# Side-chain swaps in a minibinder for peptide-methionine (R)-S-oxide reductase

The target is a bacterial peptide-methionine (R)-S-oxide reductase.

Target sequence: MKIYRKPSDEVLVKMLDEISYRVTQCNAEEKPFSSIHNRNYNEGIYVDIVTKEPLFSSRCKLFTNCGWPSFSATISDDAVREFTHNICGFKFVEVRSKFGNSHLGHLFNDGPKEAGGMRYCINGAALKFVAKEDLVKEGYGEYLSFFH

Starting binder sequence: EDLEEEVEEIVEEMEEYARENPSAYARALLRQARRLLRVMRRARAEERELDASGDESPEGRRRRFLLRLLKRYIFQQMEHMLDQLREEAERRRR

A model of the two together, with the target as the first chain:
């Protein structure tokens, strides 16, 4: 099992642009329709911009006009951590990356039934895209089988 | 930043759509959106109480964190619901 290590905050401040830092480290949400990933139709995977750990596959991408990149499932069963919060008598689920503990977004149960009924609504500022053609050379060869 | 105001605008837009494209689906989505707006308003009211109290305890900070996170969750859900309503209206027009 591959392990991903989170860089120090000093490194992150230099490595990430402002919106990516605020989203992943400070629980901000990007403005709707602002991510380049919203209209990315290319085959590949999405990794945590902080640790580069794999999070989502383009095979599970949902193309909605709700304003944020959305997915029906994670790239593997344990790719993310789900945190159920309860406040004001309302229960909701936050999603964070397993190793980086980056705030990614939220989980909703209003996804397509044929795909399992779930919708991961994710800030694109937390993601980096790795195209199918680059998977092997960037160390993600095990995910090439998603794409024939 | 003023997510309550943004969510109120979404509800108003959904009301306009439901008026122009009446359906059981649109009515159900609008009822859900109005419920979420009430939760958003409660969250803002609790934030105001925390601000007025000056509570800087660990418990107060955690509560403020959760209230902020809830408001952002509601905003994301409302944007998705508005999109669903617009898609349904387009499908019916065909």
């Amino acid at each position: 099992m591959k392990i991903y290590r989170k860089p120090s905050d000093e490194v992150l401040v230099k490595m990430l642009d402002e919106i990516s830092y605020r989203v992943t480290q400070c629980n901000a949400e990007e403005k709707p329709f602002s991510s380049i990933h919203n209209r990315n139709y290319n085959e590949g995977i999405y990794v945590d911009i902080v640790t580069k750990e794999p999070l989502f596959s383009s095979r599970c991408k949902l193309f909605t006009n709700c304003g944020w990149p959305s997915f029906s499932a994670t790239i593997s069963d344990d790719a993310v951590r789900e945190f159920t919060h309860n406040i004001c008598g309302f229960k909701f689920v936050e999603v964070r990356s397993k190793f980086g503990n980056s705030h990614l977004g939220h989980l909703f149960n209003d996804g397509p039934k044929e795909a399992g009924g779930m919708r991961y609504c994710i800030n694109g500022a937390a993601l980096k895209f790795v195209a199918k053609e680059d998977l092997v050379k960037e160390g993600y060869g095990e995910y090439l089988s998603f794409f024939h | 930043e003023d997510l309550e105001e943004e969510v109120e605008e979404i509800v108003e837009e959904m009301e306009e759509y439901a008026r122009e494209n009446p359906s059981a689906y649109a009515r159900a989505l609008l009822r859900q959106a109005r419920r979420l707006l009430r939760v958003m308003r409660r969250a803002r009211a609790e934030e105001r109480e925390l601000d007025a109290s000056g509570d800087e305890s660990p418990e107060g900070r955690r509560r403020r964190f959760l209230l902020r996170l809830l408001k952002r969750y509601i905003f994301q859900q409302m944007e998705h619901m508005l999109d669903q309503l617009r898609e349904e209206a387009e499908r019916r027009r065909r």

All structures and binding effects here are computed, and only experiments could confirm them.

## 1. What happens when the binder takes V to I at position 39, Y to F at 73 and H to I at 80?

Result: Predicted binding is far weaker than for the starting design, which remains the running best.

Originally, V39 in helix 2 rests against the target's F90. In helix 3, Y73 lies among the target's F90, F92, H106 and F108, while H80 meets its R119. The variant cannot be placed reliably on the target, so its contacts and the role of each swap are unknown.

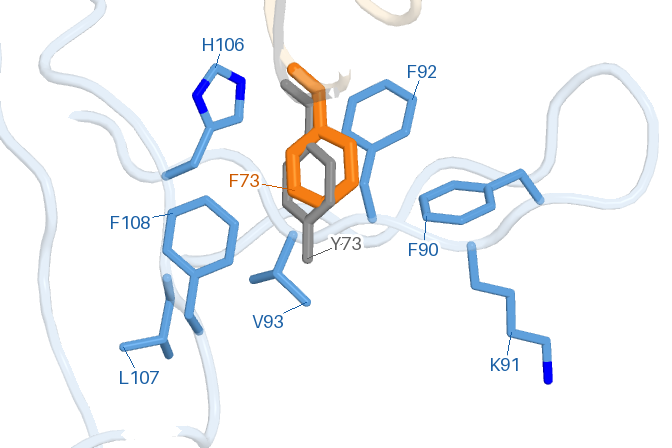
Y to F at position 73, with the old side chain gray, the new one orange and target residues, including F90, F92, H106 and F108, blue. These views use one predicted model apiece and draw its polar contacts as dashes; the discussion ignores those that don't recur across predictions.

## 2. How does Q to K at binder position 77 fare?

Result: The swap is expected to hurt and is dropped.

Q77, in helix 3, leans on the target's F108, whereas the lysine finds no lasting partner. The binder shifts, and its L69, R72 and Y73 lose the target's E94, A28 and F92, respectively. In this sequence, the new charge seems to bring nothing to offset those losses.

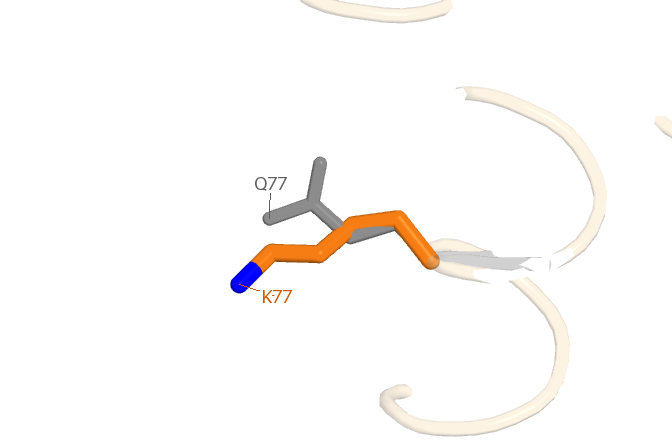
Q to K at position 77, with the old binder overlaid on the new pose and no target residue near enough to draw.

## 3. What does E to M at binder position 79 do?

Result: Predicted binding is stronger, making this the running best.

The helix 3 glutamate touches only the target's W68. Methionine keeps that contact and adds P32 and F33. A flexible, nonpolar side chain probably suits these three hydrophobic rings better than a charged carboxylate does.

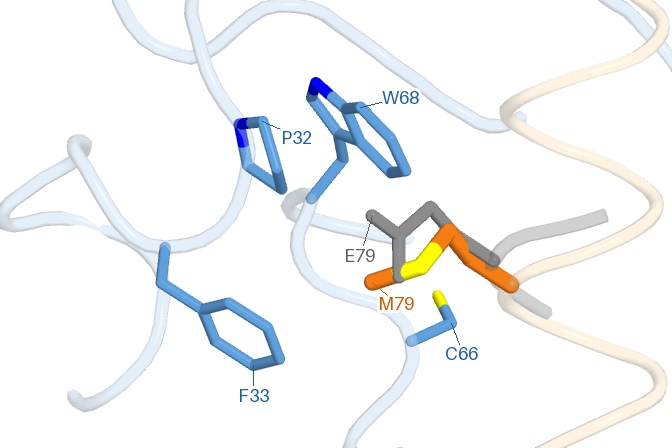
E to M at position 79, beside the target's P32, F33 and W68.

## 4. What about Q to N at binder position 76?

Result: Binding is predicted to weaken, so Q76 stays.

Both helix 3 side chains sit against the target's W68, F108 and C121, but the hydrogen bond moves from its H106 to R119. The binder's R72 also loses a hydrogen bond to the target's N27 backbone, and M79 leaves P32. Asparagine is one carbon shorter and may lack the reach for H106.

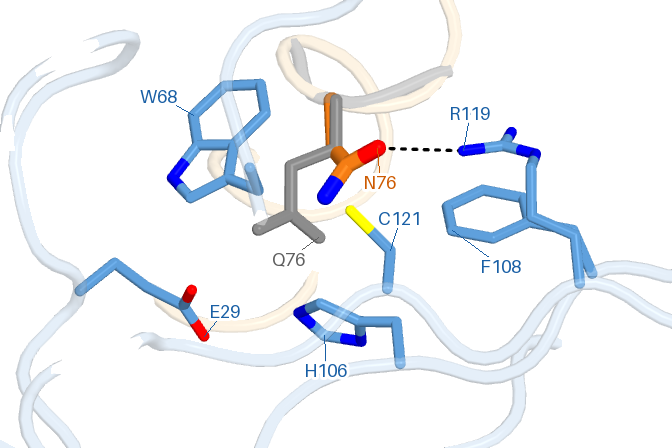
Q to N at position 76, among the target's W68, H106, F108, R119 and C121.

## 5. How does the binder respond to F to V at position 65?

Result: Predicted binding is much weaker, and the swap is discarded.

F65, in helix 3, covers the target's N27, while valine touches E29 in a shifted pose. The binder's R62 gains a salt bridge to the target's E94 but approaches the like-charged R96. Meanwhile, the binder's L69 and R72 lose contacts. The broad ring may help set the helix's position in a way a small, branched side chain cannot.

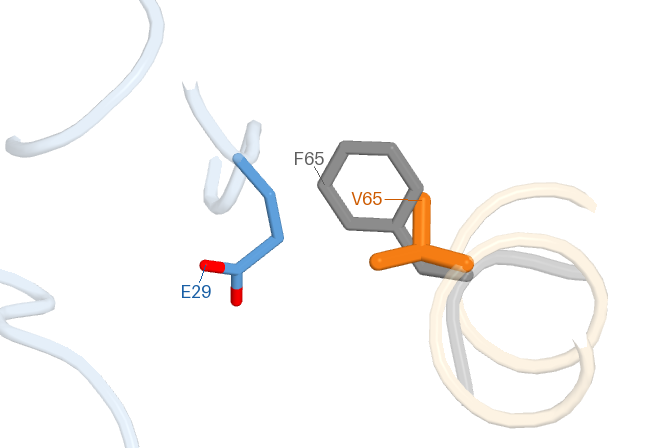
F to V at position 65, near the target's E29, with the old binder overlaid on the new pose.

## 6. What comes of F to L at binder position 75?

Result: Predicted binding is essentially unchanged, and the running best keeps F75.

This helix 3 phenylalanine spans the target's P32 and W68, and leucine retains only W68. Hydrophobic contact with the tryptophan appears to be enough here.

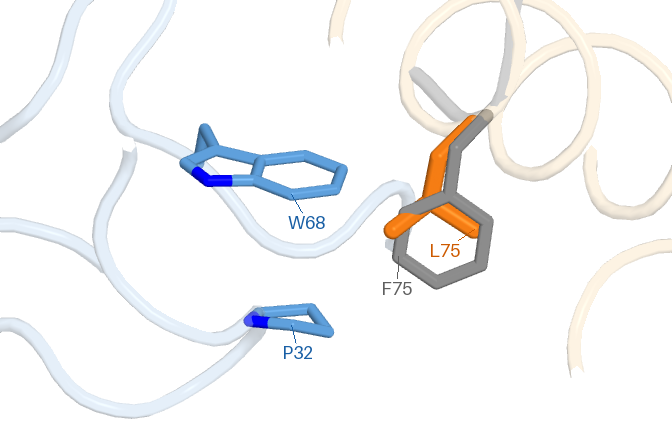
F to L at position 75, beside the target's P32 and W68.

## 7. What if the binder takes E to Y at position 46, Y to N at 73 and H to K at 80?

Result: Together, the swaps are expected to hurt badly, and none is kept.

The binder adopts a different pose. In helix 2, Y46 adds the target's F90 to the existing C88 contact. In helix 3, N73 gives up the aromatic cluster for a hydrogen bond to the target's R119, and K80 loses histidine's contacts with D110 and R119. Either loss could matter, but this step cannot separate them.

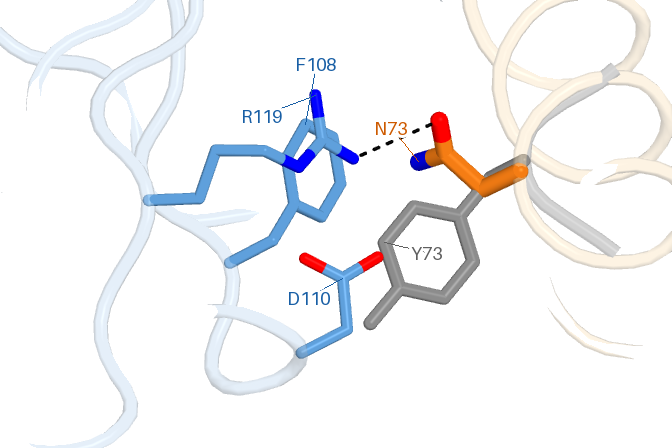
Y to N at position 73, near the target's F108, D110 and R119, with the old binder overlaid on the new pose.

## 8. What is the effect of Q to K at binder position 76?

Result: The swap is expected to help and joins M79 in the running best.

Lysine preserves glutamine's contacts with the target's W68, F108 and C121, plus the hydrogen bond to H106. It adds packing against H106 and a salt bridge to E29, while the binder's L69 gains a backbone hydrogen bond with H106. Length and charge probably both count: the carbon chain lies along the rings and the amine reaches an acid. This fits the weaker prediction for the shorter asparagine.

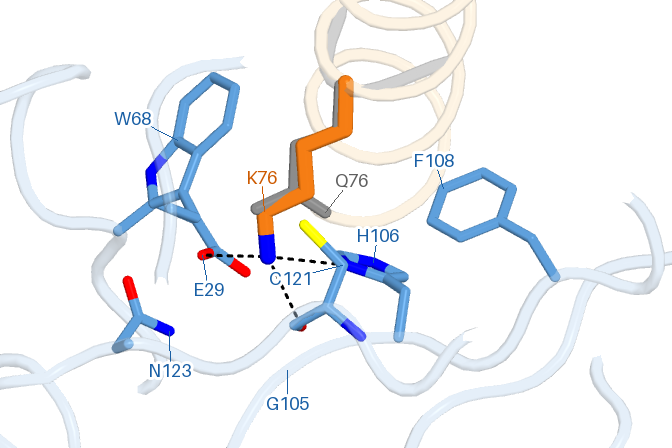
Q to K at position 76, among the target's E29, W68, H106, F108 and C121.

## 9. How do R to K at binder position 42, M to Q at 79 and H to S at 80 combine?

Result: Predicted binding drops sharply, so the running best stands.

In helix 2, K42 still touches the target's C88 but lacks arginine's hydrogen bond to its backbone. Q79 keeps W68 and loses P32 and F33, echoing the original polar glutamate. S80 replaces packing against D110 and R119 with hydrogen bonds, and the binder's L69 and K76 lose their hydrogen bonds with H106. The cost may be shared among these changes.

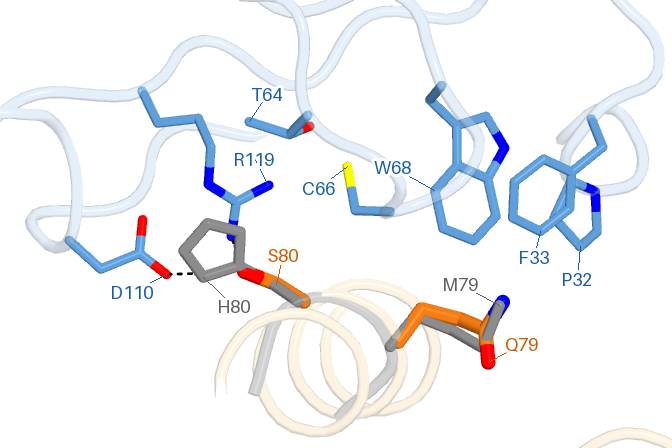
M to Q at position 79 and H to S at 80, with the target's P32, F33, W68, D110 and R119.

## 10. What follows from F to T at binder position 65, M to F at 79 and H to D at 80?

Result: This helix 3 trio gives far weaker predicted binding and is set aside.

The pose moves, and T65 trades the target's N27 for E29, as valine did. Neither F79 nor D80 holds a consistent contact. A rigid ring may fit less easily than methionine, and aspartate could be repelled by the target's D110, though neither swap is tested alone.

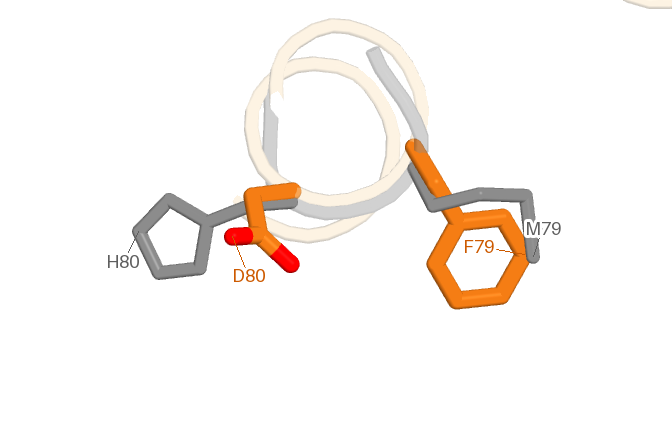
M to F at position 79 and H to D at 80, with the old binder overlaid on the new pose and no target residue within drawing range.

## 11. Where does L to F at binder position 70 lead?

Result: Predicted binding stays about level, and L70 is retained.

In helix 3, either residue nestles against the target's I87, C88, F90 and F92. With phenylalanine, the binder's L36 loses F90 and its R42 stops packing against C88. The hydrophobic patch seems to accept the larger ring without rewarding it.

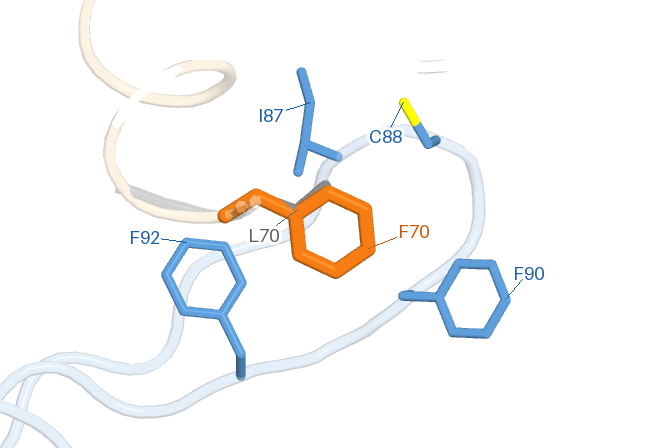
L to F at position 70, against the target's I87, C88, F90 and F92.

## 12. What about R to E at binder position 27, Y to V at 73 and F to L at 75?

Result: The combination is expected to hurt and is not carried forward.

Position 27, in helix 2, has no regular target partner either way. V73 keeps the target's F92, H106 and F108 but misses F90, and L75 again touches only W68. The binder's H80 gains a hydrogen bond, while L69 and R72 each lose one. Since L75 alone made little difference earlier, the smaller residue at 73 is a plausible but unproven cause.

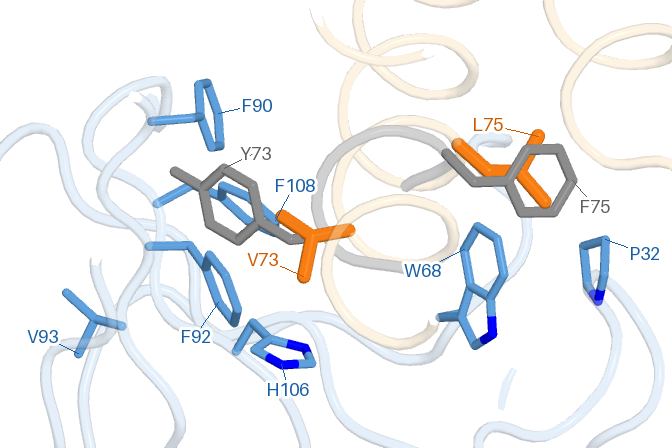
Y to V at position 73 and F to L at 75, with the target's P32, W68, F90, F92, H106 and F108.

## 13. How does the binder fare with R to H at position 72, F to Y at 75 and Q to K at 77?

Result: Predicted binding is stronger, and all three helix 3 swaps enter the running best.

H72 keeps the target's E29 but gives up A28 and the hydrogen bond to the N27 backbone, which the binder's R68 now supplies. Y75 covers P32 and W68 as phenylalanine did. K77 keeps F108 and adds a salt bridge to the target's D110. That pairing may contribute, but the same swap was expected to hurt in step 2, so its value seems to depend on the surrounding sequence.

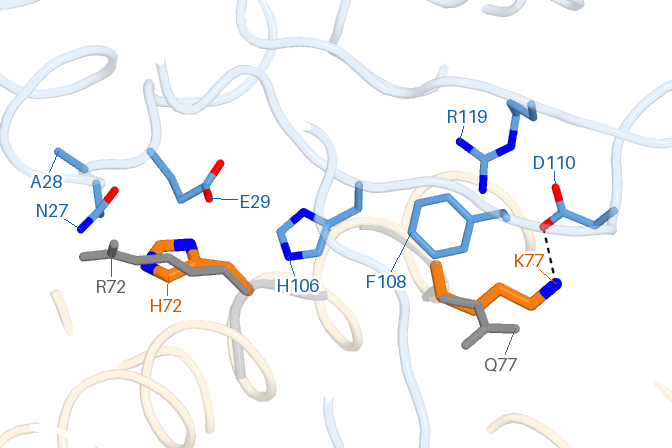
R to H at position 72 and Q to K at 77, with the target's N27, A28, E29, F108 and D110.

## 14. What does A to G at binder position 43 do?

Result: Predicted binding is much weaker, so alanine stays.

Both residues only graze the target's C88, and the binder's M79 loses P32. These contacts do not explain so large an effect. Glycine's flexibility may destabilize helix 2, where it sits.

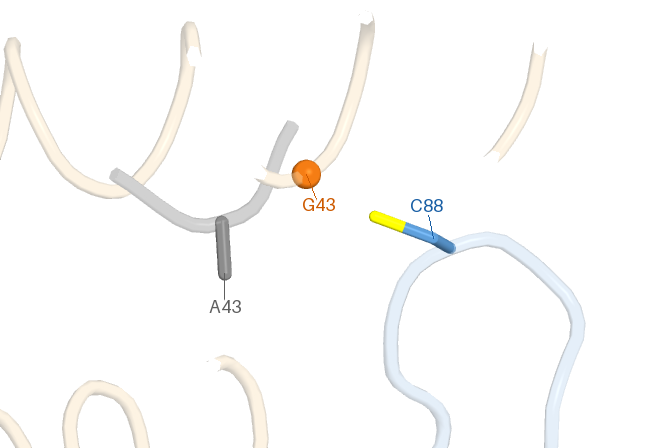
A to G at position 43, near the target's C88.

## 15. What happens with L to M at binder position 67, R to L at 68 and Y to E at 73?

Result: These helix 3 swaps are expected to hurt considerably and are dropped.

M67 still touches the target's I87, but L68 loses arginine's hold on N27, and E73 keeps only F90 of the aromatic cluster. The pose shifts, pulling the binder's R42 and E46 off the target's C88. A carboxylate probably suits those rings poorly, though the lost hydrogen bond at 68 could also matter.

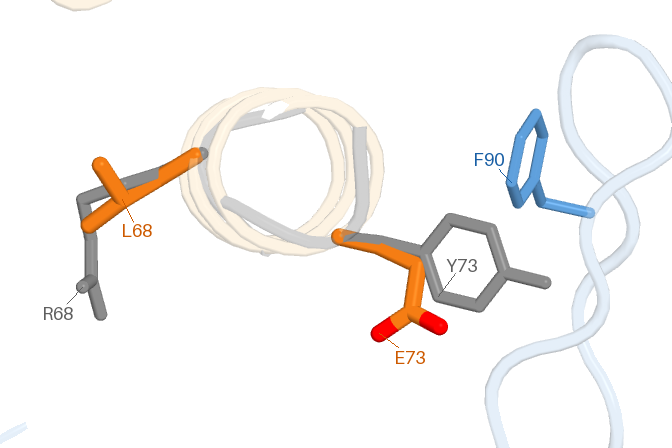
Y to E at position 73 and R to L at 68, with the target's F90 and the old binder overlaid on the new pose.

## What the predictions favor

The overall best design comes from step 13 and carries H72, Y75, K76, K77 and M79. Its interface is modelled with confidence, and its predicted binding is far stronger than at the start.

Final binder sequence: EDLEEEVEEIVEEMEEYARENPSAYARALLRQARRLLRVMRRARAEERELDASGDESPEGRRRRFLLRLLKHYIYKKMMHMLDQLREEAERRRR

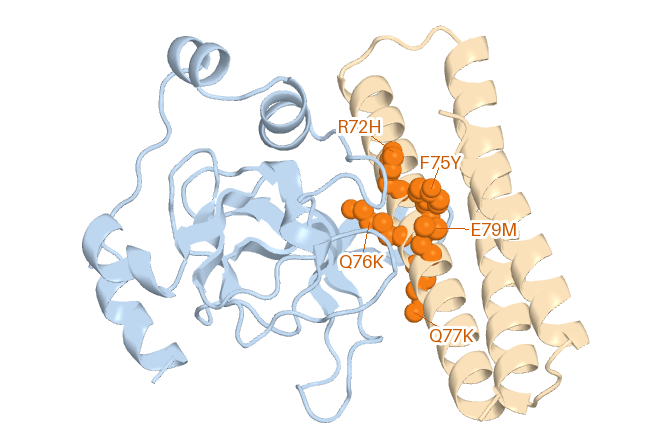
The final complex, with the target pale blue, the binder pale orange and side chains that differ from the start as orange spheres.

Helix 3 carries most of the interface, supported by helix 2 contacts with the target's C88 and F90. The clearest predicted gains come from a flexible hydrophobe at binder position 79, against the target's P32, F33 and W68, and a long, positive side chain at 76, reaching E29 and H106. H72, Y75 and K77 are favored as a set, while leucine or phenylalanine serves at 70 and, in the one direct comparison, at 75.

The predictions also favor keeping the ring at binder position 65. Y73 and H80 look worth preserving, although they were only ever replaced alongside other swaps. The models argue against a small, branched residue at 65, a shorter side chain at 76, a polar one at 79 and glycine at 43.